The target was a bacterial DUF5615 domain-containing protein.

Target sequence: MKFLIDVNASRSLGNWLVNKGYDIAYVSDVNPQMKDETILEWAIREQRVIVTTDNDFEQMIWQQQKSHCGILRLENLPRRERELLLEDVLQYHTQDLLEGKIVIALRNKFRVRNRFD

Starting nanobody, numbered sequentially along the chain: EVQLVESGGGLVQPGGSLTLSCAASGSLSSFGMVAWYRQAPGKKRELVAGIVFADDTDYMDSVKGRFTISRDNAKNSVYLQMNSLRAEDTAVYYCAASRGIGSYGGLDYWGQGTLVTVSS

All the structures and binding effects described here were predicted by computer, and none was measured.

## Trial 1: D55G

In the starting nanobody, D55 in the CDR2 loop formed a salt bridge with target K35. Replacing it with glycine was predicted to diminish binding sharply, and the variant could not be placed reliably on the target. The lost charge may have mattered, as may the extra flexibility that glycine gives a loop.

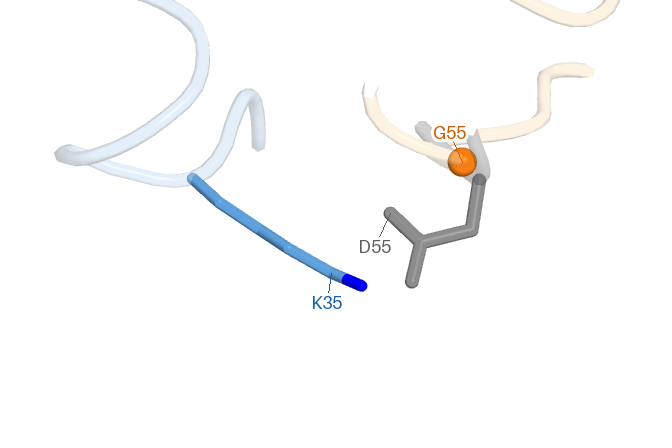
D55G beside target K35, with the old side chain in gray, the new residue in orange and the target in blue. In every panel, a dashed line is a polar contact in that particular model; the text follows the consensus of the predictions, so the two can differ.

## Trial 2: D56T

Next along CDR2, D56 hydrogen-bonded to target N31, T38 and the backbone of K35, while resting against M34 and T38. With threonine in its place, the nanobody was predicted to bind far worse. No dependable complex emerged, but threonine's single hydroxyl probably could not replace the hydrogen bonding of a carboxylate.

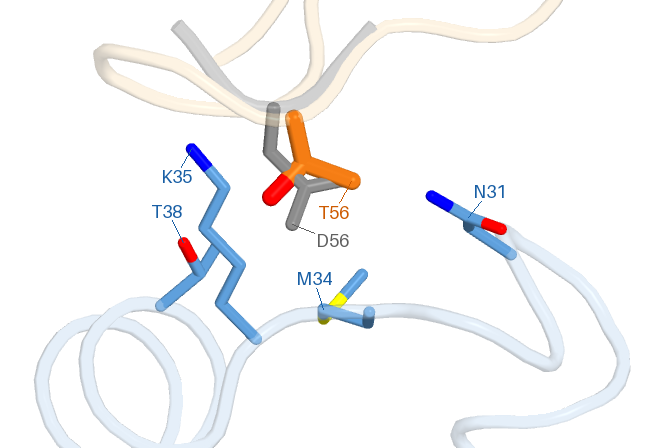
D56T with target N31, M34, K35 and T38.

## Trial 3: D56L

This trial exchanged the same hydrogen-bonding aspartate for leucine, which has a similar branched shape but is nonpolar. The substitution was predicted to diminish binding greatly, and it left the binding mode uncertain. Shape alone was apparently insufficient beside the polar groups of target N31 and T38.

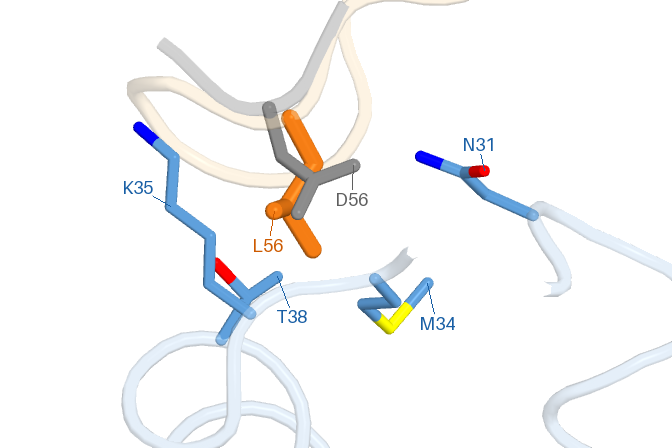
D56L near target N31, M34, K35 and T38.

## Trial 4: G102D

In CDR3, G102 only brushed target V30 and W42. Putting aspartate there left predicted binding about the same, so the starting design remained the running best. The new residue grazed target V30 and found no charged partner, which may be why it made so little difference.

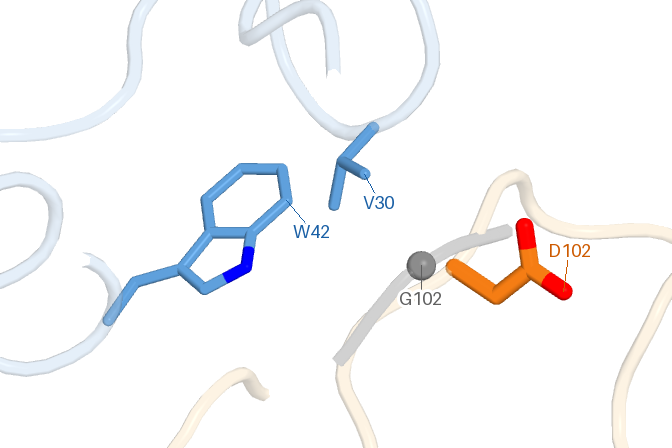
G102D alongside target V30 and W42.

## Trial 5: D56S

Serine offered a small, polar alternative to binder D56 in its contacts with target N31, M34, K35 and T38. This variant was predicted to bind much worse, with no trustworthy placement on the target. Serine can form hydrogen bonds, so the position seemed to need something more specific, perhaps aspartate's reach or charge.

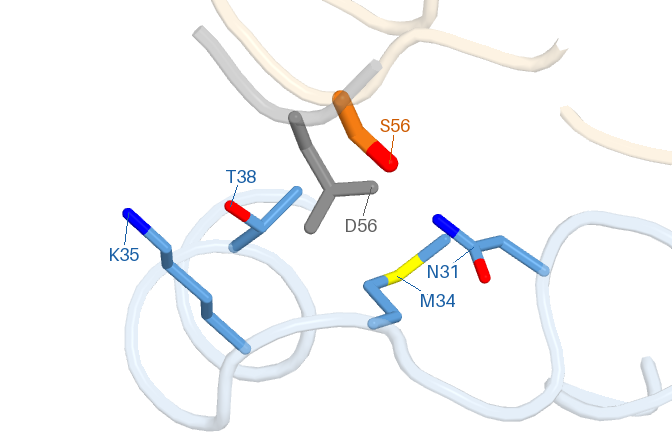
D56S among target N31, M34, K35 and T38.

## Trial 6: G100R

G100 in CDR3 made only slight contact with target E46. Giving it the long, positive side chain of arginine was predicted to boost binding, and the variant became the running best.

R100 formed a salt bridge with D23 on a target strand, which likely outweighed its closeness to the positive target R48. The rest of the interface shifted too. The backbone of binder S29 gained a hydrogen bond to target R45, while binder D56 lost its hydrogen bond to target T38. Binder D58 and Y104 also loosened from target N31 and V30, respectively.

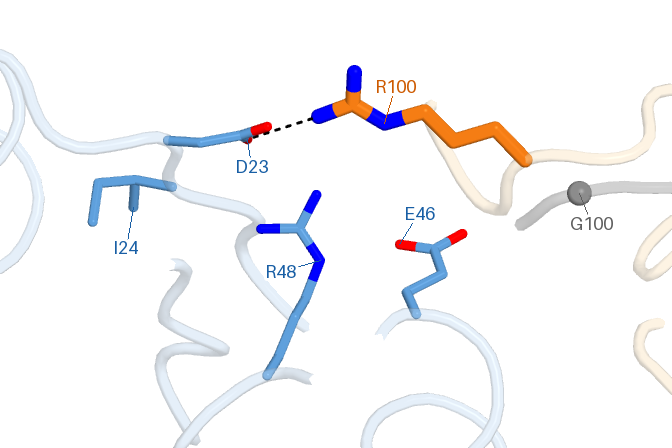
G100R with target D23, I24, E46 and R48.

## Trial 7: Y104F

Y104 in CDR3 now just skimmed target V30. Changing it to phenylalanine removed only a hydroxyl group, and the nanobody was predicted to bind worse.

F104 lay lightly against target D29 and V30. Elsewhere, binder V52 settled against target M34 and binder D56 regained its hydrogen bond to target T38, but binder S29 lost its bond to target R45. These mixed changes did not clearly explain the outcome.

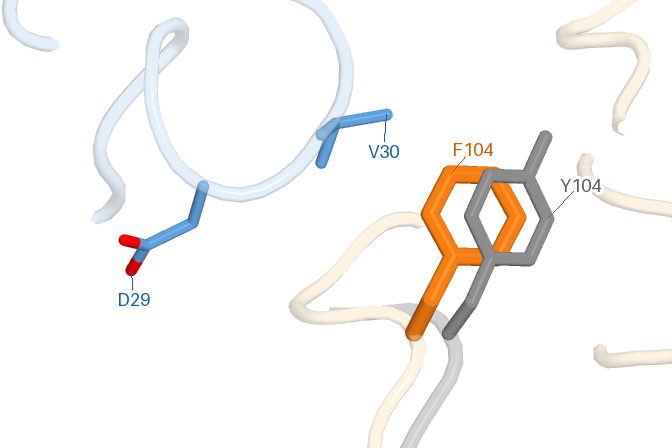
Y104F next to target D29 and V30.

## Trial 8: R99Q

R99, also in CDR3, had a marginal contact with target R45 in the running best. Swapping it for neutral glutamine had little effect on predicted binding, and arginine was kept. Q99 met target R45 just as faintly, suggesting that the charge at this position contributed little.

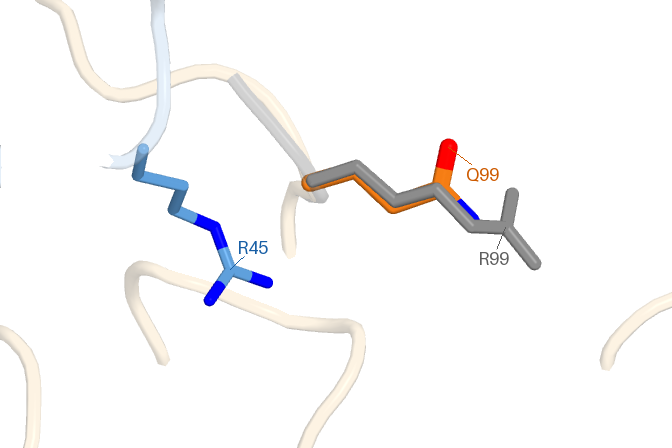
R99Q beside target R45.

## Trial 9: D58N

Back in CDR2, D58 grazed target V30. Asparagine, which keeps nearly the same shape without the negative charge, was predicted to boost binding. D58N joined G100R in the running best.

N58 itself still only grazed target V30. Binder D56 gained packing against target N31, while binder D55 lost its salt bridge to target K35 and binder I101 eased away from target V30. Removing a charge from an aspartate-rich loop may have helped, though the contacts offered no clear explanation.

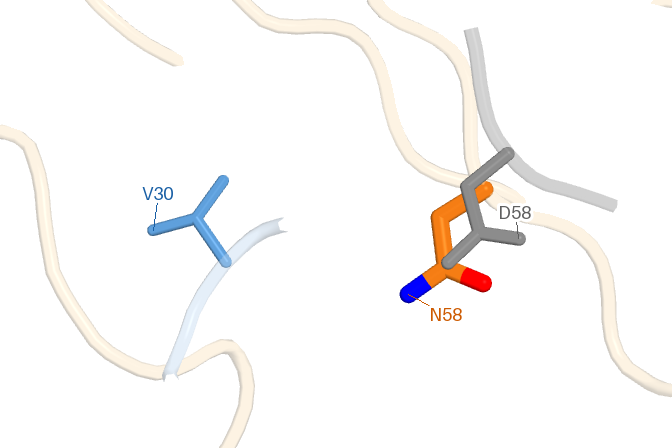
D58N near target V30.

## Trial 10: D56V

Binder D56 now hydrogen-bonded to target N31 and nestled against N31 and M34. With the small, hydrophobic valine there, the design was predicted to bind worse.

V56 made only glancing contacts with target V30, N31, M34 and T38. Binder V52 gained packing against target V30, and binder N58 and R100 gained hydrogen bonds to the backbones of target V30 and I24, respectively. Those additions apparently could not make up for losing the aspartate's interactions.

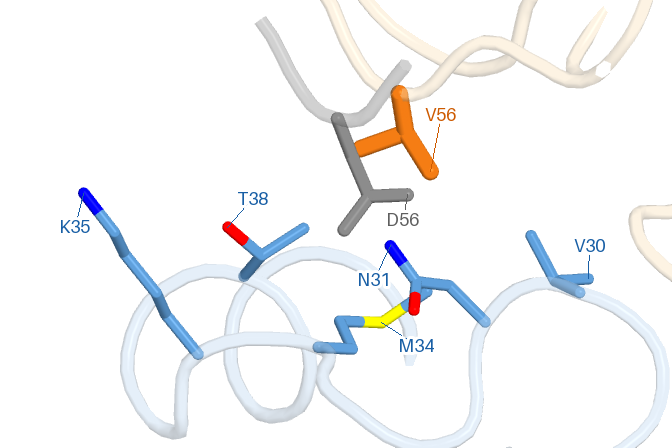
D56V with target V30, N31, M34, K35 and T38.

## Trial 11: D56M

Methionine brought a long, flexible side chain to the spot where binder D56 met target N31 and M34. It was predicted to diminish binding severely, and no reliable arrangement of the complex was found. Like the earlier replacements here, it lacked the compact carboxylate that this patch seemed to prefer.

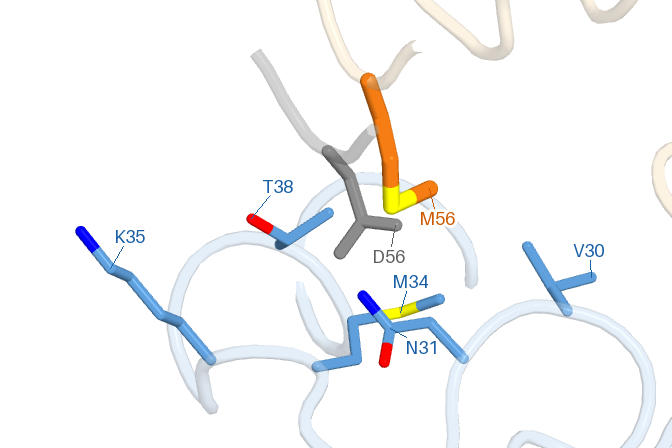
D56M among target V30, N31, M34, K35 and T38.

## Trial 12: S29T

In the running best, S29 of CDR1 was only just in contact with target R45. Threonine added a methyl group and was predicted to bind about equally well, so serine stayed. T29 hydrogen-bonded to target R45 through its backbone, an interaction serine had also made in an earlier design.

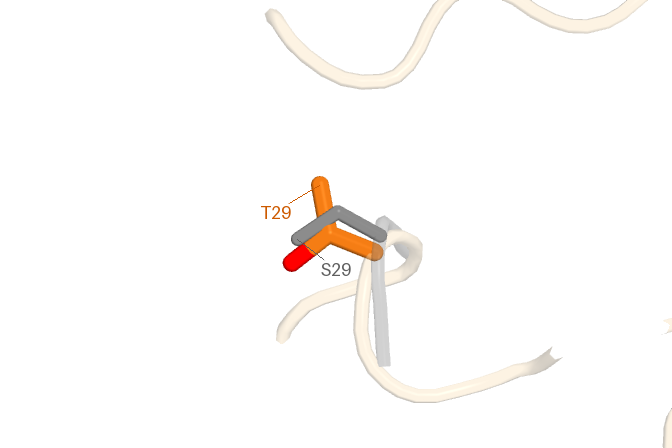
A close view of S29T in the nanobody.

## Trial 13: I101Y

I101 in CDR3 leaned against target W42, and its backbone hydrogen-bonded to target E46. The nanobody carrying tyrosine here was predicted to bind far worse. Its position on the target was too uncertain to read new contacts from, but the large ring may not have fitted where isoleucine sat against the tryptophan.

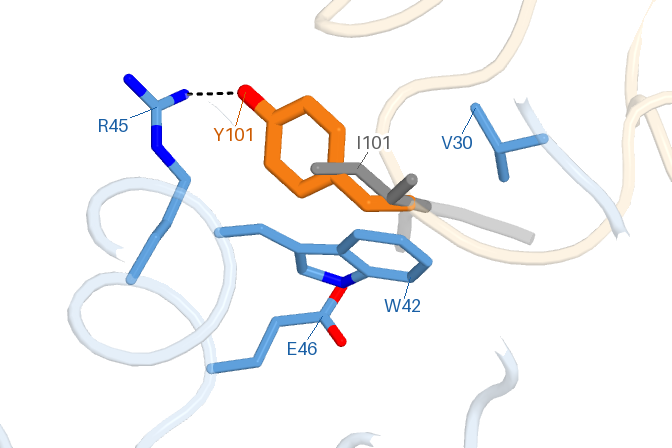
I101Y with target V30, W42, R45 and E46.

## Trial 14: G102L

Binder G102, by now in light contact with target V30 alone, was changed to leucine. The substitution was predicted to diminish binding.

L102 touched target V30 no more firmly. CDR2 gained contacts with target K35 and T38, but binder D56 lost its packing against target N31, and binder R100 moved away from target R48 and lost its salt bridge to target D23. Since aspartate had been tolerated at 102 before R100 arrived, the trouble may have been leucine's bulk disturbing the arginine's placement.

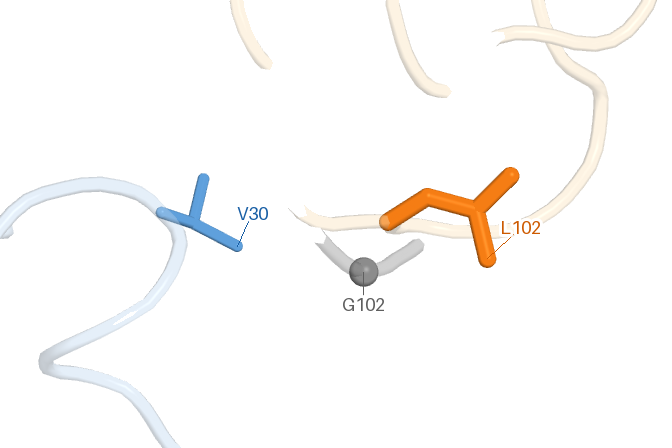
G102L beside target V30.

## Trial 15: V52W

V52 in CDR2 sat just within reach of target V30. Tryptophan, the largest side chain, was predicted to diminish binding by a wide margin, and the variant had no convincing docked structure. The ring probably needed more room than was available, since a light contact need not mean there is a cavity to fill.

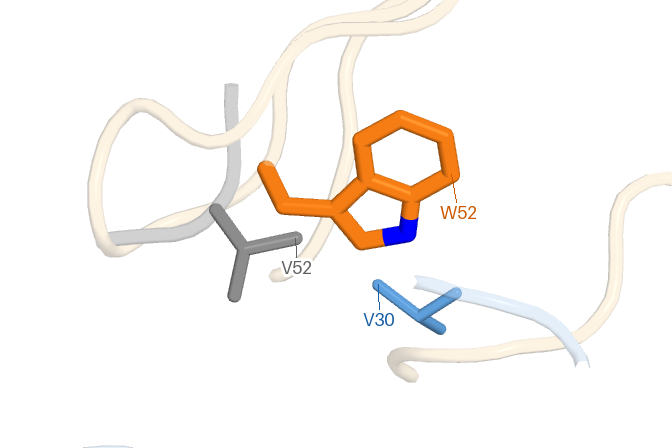
V52W next to target V30.

## Trial 16: F53L

The ring of CDR2 residue F53 lay across T38, E41, W42 and R45 on a target helix. With the smaller but still hydrophobic leucine, the nanobody was predicted to bind better, and F53L was carried into the running best.

L53 kept the packing against target E41 and W42. Meanwhile, binder V52 closed up against target V30, and binder R100 added a hydrogen bond to the backbone of target I24. A smaller side chain may have let the surrounding loops sit more snugly.

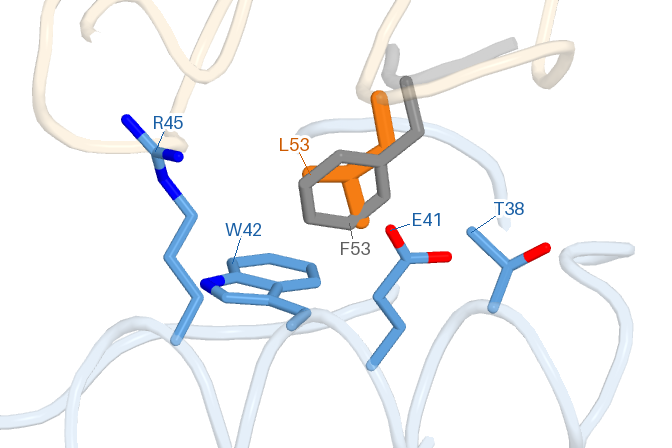
F53L with target T38, E41, W42 and R45.

## Trial 17: S29Q

In the new running best, the backbone of binder S29 hydrogen-bonded to target R45. Lengthening the side chain to glutamine left predicted binding essentially unchanged, and the substitution was not kept. Q29 made the same backbone bond, which presumably did not depend on the side chain.

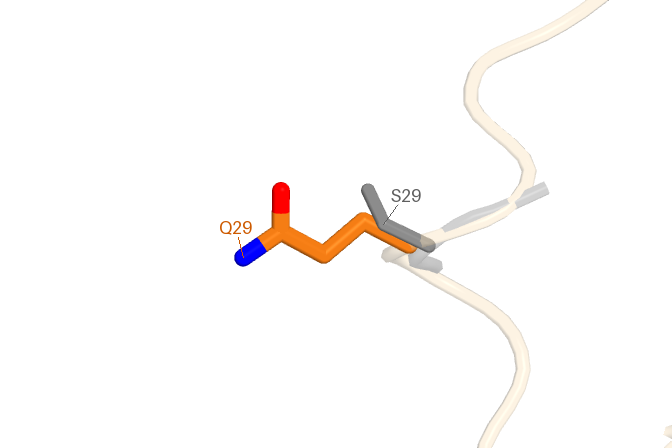
The nanobody's S29Q substitution in close-up.

## Trial 18: S29Y

Tyrosine put an aromatic ring in place of binder S29, whose backbone held target R45. It was predicted neither to boost nor to diminish binding appreciably, so the running best stood. The backbone hydrogen bond persisted and the ring added no contact, again suggesting that this side chain had little role at the interface.

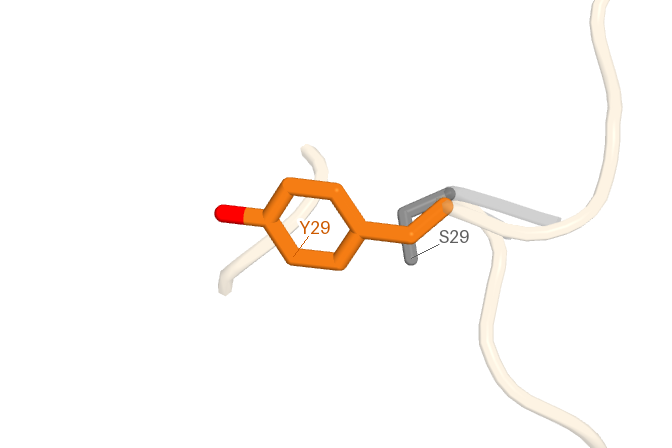
A close view of the nanobody's S29Y substitution.

## The final design

The overall best design combined F53L, D58N and G100R. It was predicted to bind far better than the starting nanobody, and its interface was modelled with confidence.

Final sequence: EVQLVESGGGLVQPGGSLTLSCAASGSLSSFGMVAWYRQAPGKKRELVAGIVLADDTNYMDSVKGRFTISRDNAKNSVYLQMNSLRAEDTAVYYCAASRRIGSYGGLDYWGQGTLVTVSS

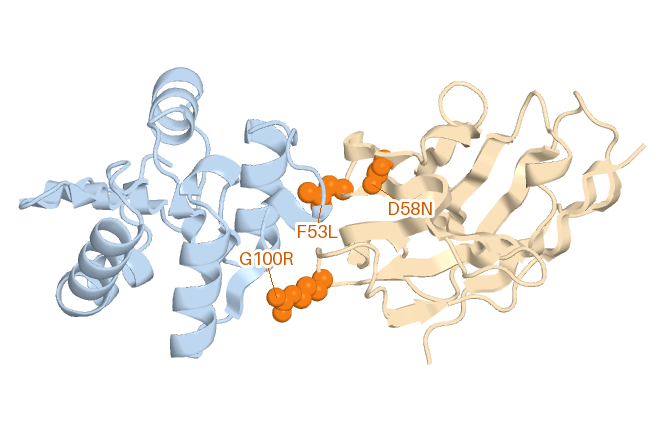
The whole final complex, with the target in pale blue, the nanobody in pale orange and the side chains that differ from the start as orange spheres.

## What this target wants from a binder

The predictions favor specific polar contacts alongside modestly sized hydrophobic side chains. In CDR2, that means aspartate at 56 to engage target N31 and M34, valine at 52 against target V30, and leucine at 53 against target E41 and W42, with asparagine preferred to aspartate at 58. In CDR3, they favor arginine at 100 to reach target D23 and the I24 backbone, and isoleucine at 101 to rest on target W42 while its backbone bonds to target E46.

CDR1 holds target R45 through the backbones of binder S29 and S30, and position 29 accepted every side chain tried. Glutamine at binder position 99 and aspartate at 102 were also tolerated in the designs where they were tested.

The predictions argue against replacing binder D56, putting large aromatic rings at 52 or 101, or placing leucine at 102. They also favor keeping D55 over glycine and Y104 over phenylalanine, even though neither binder residue made a prominent contact in the final model.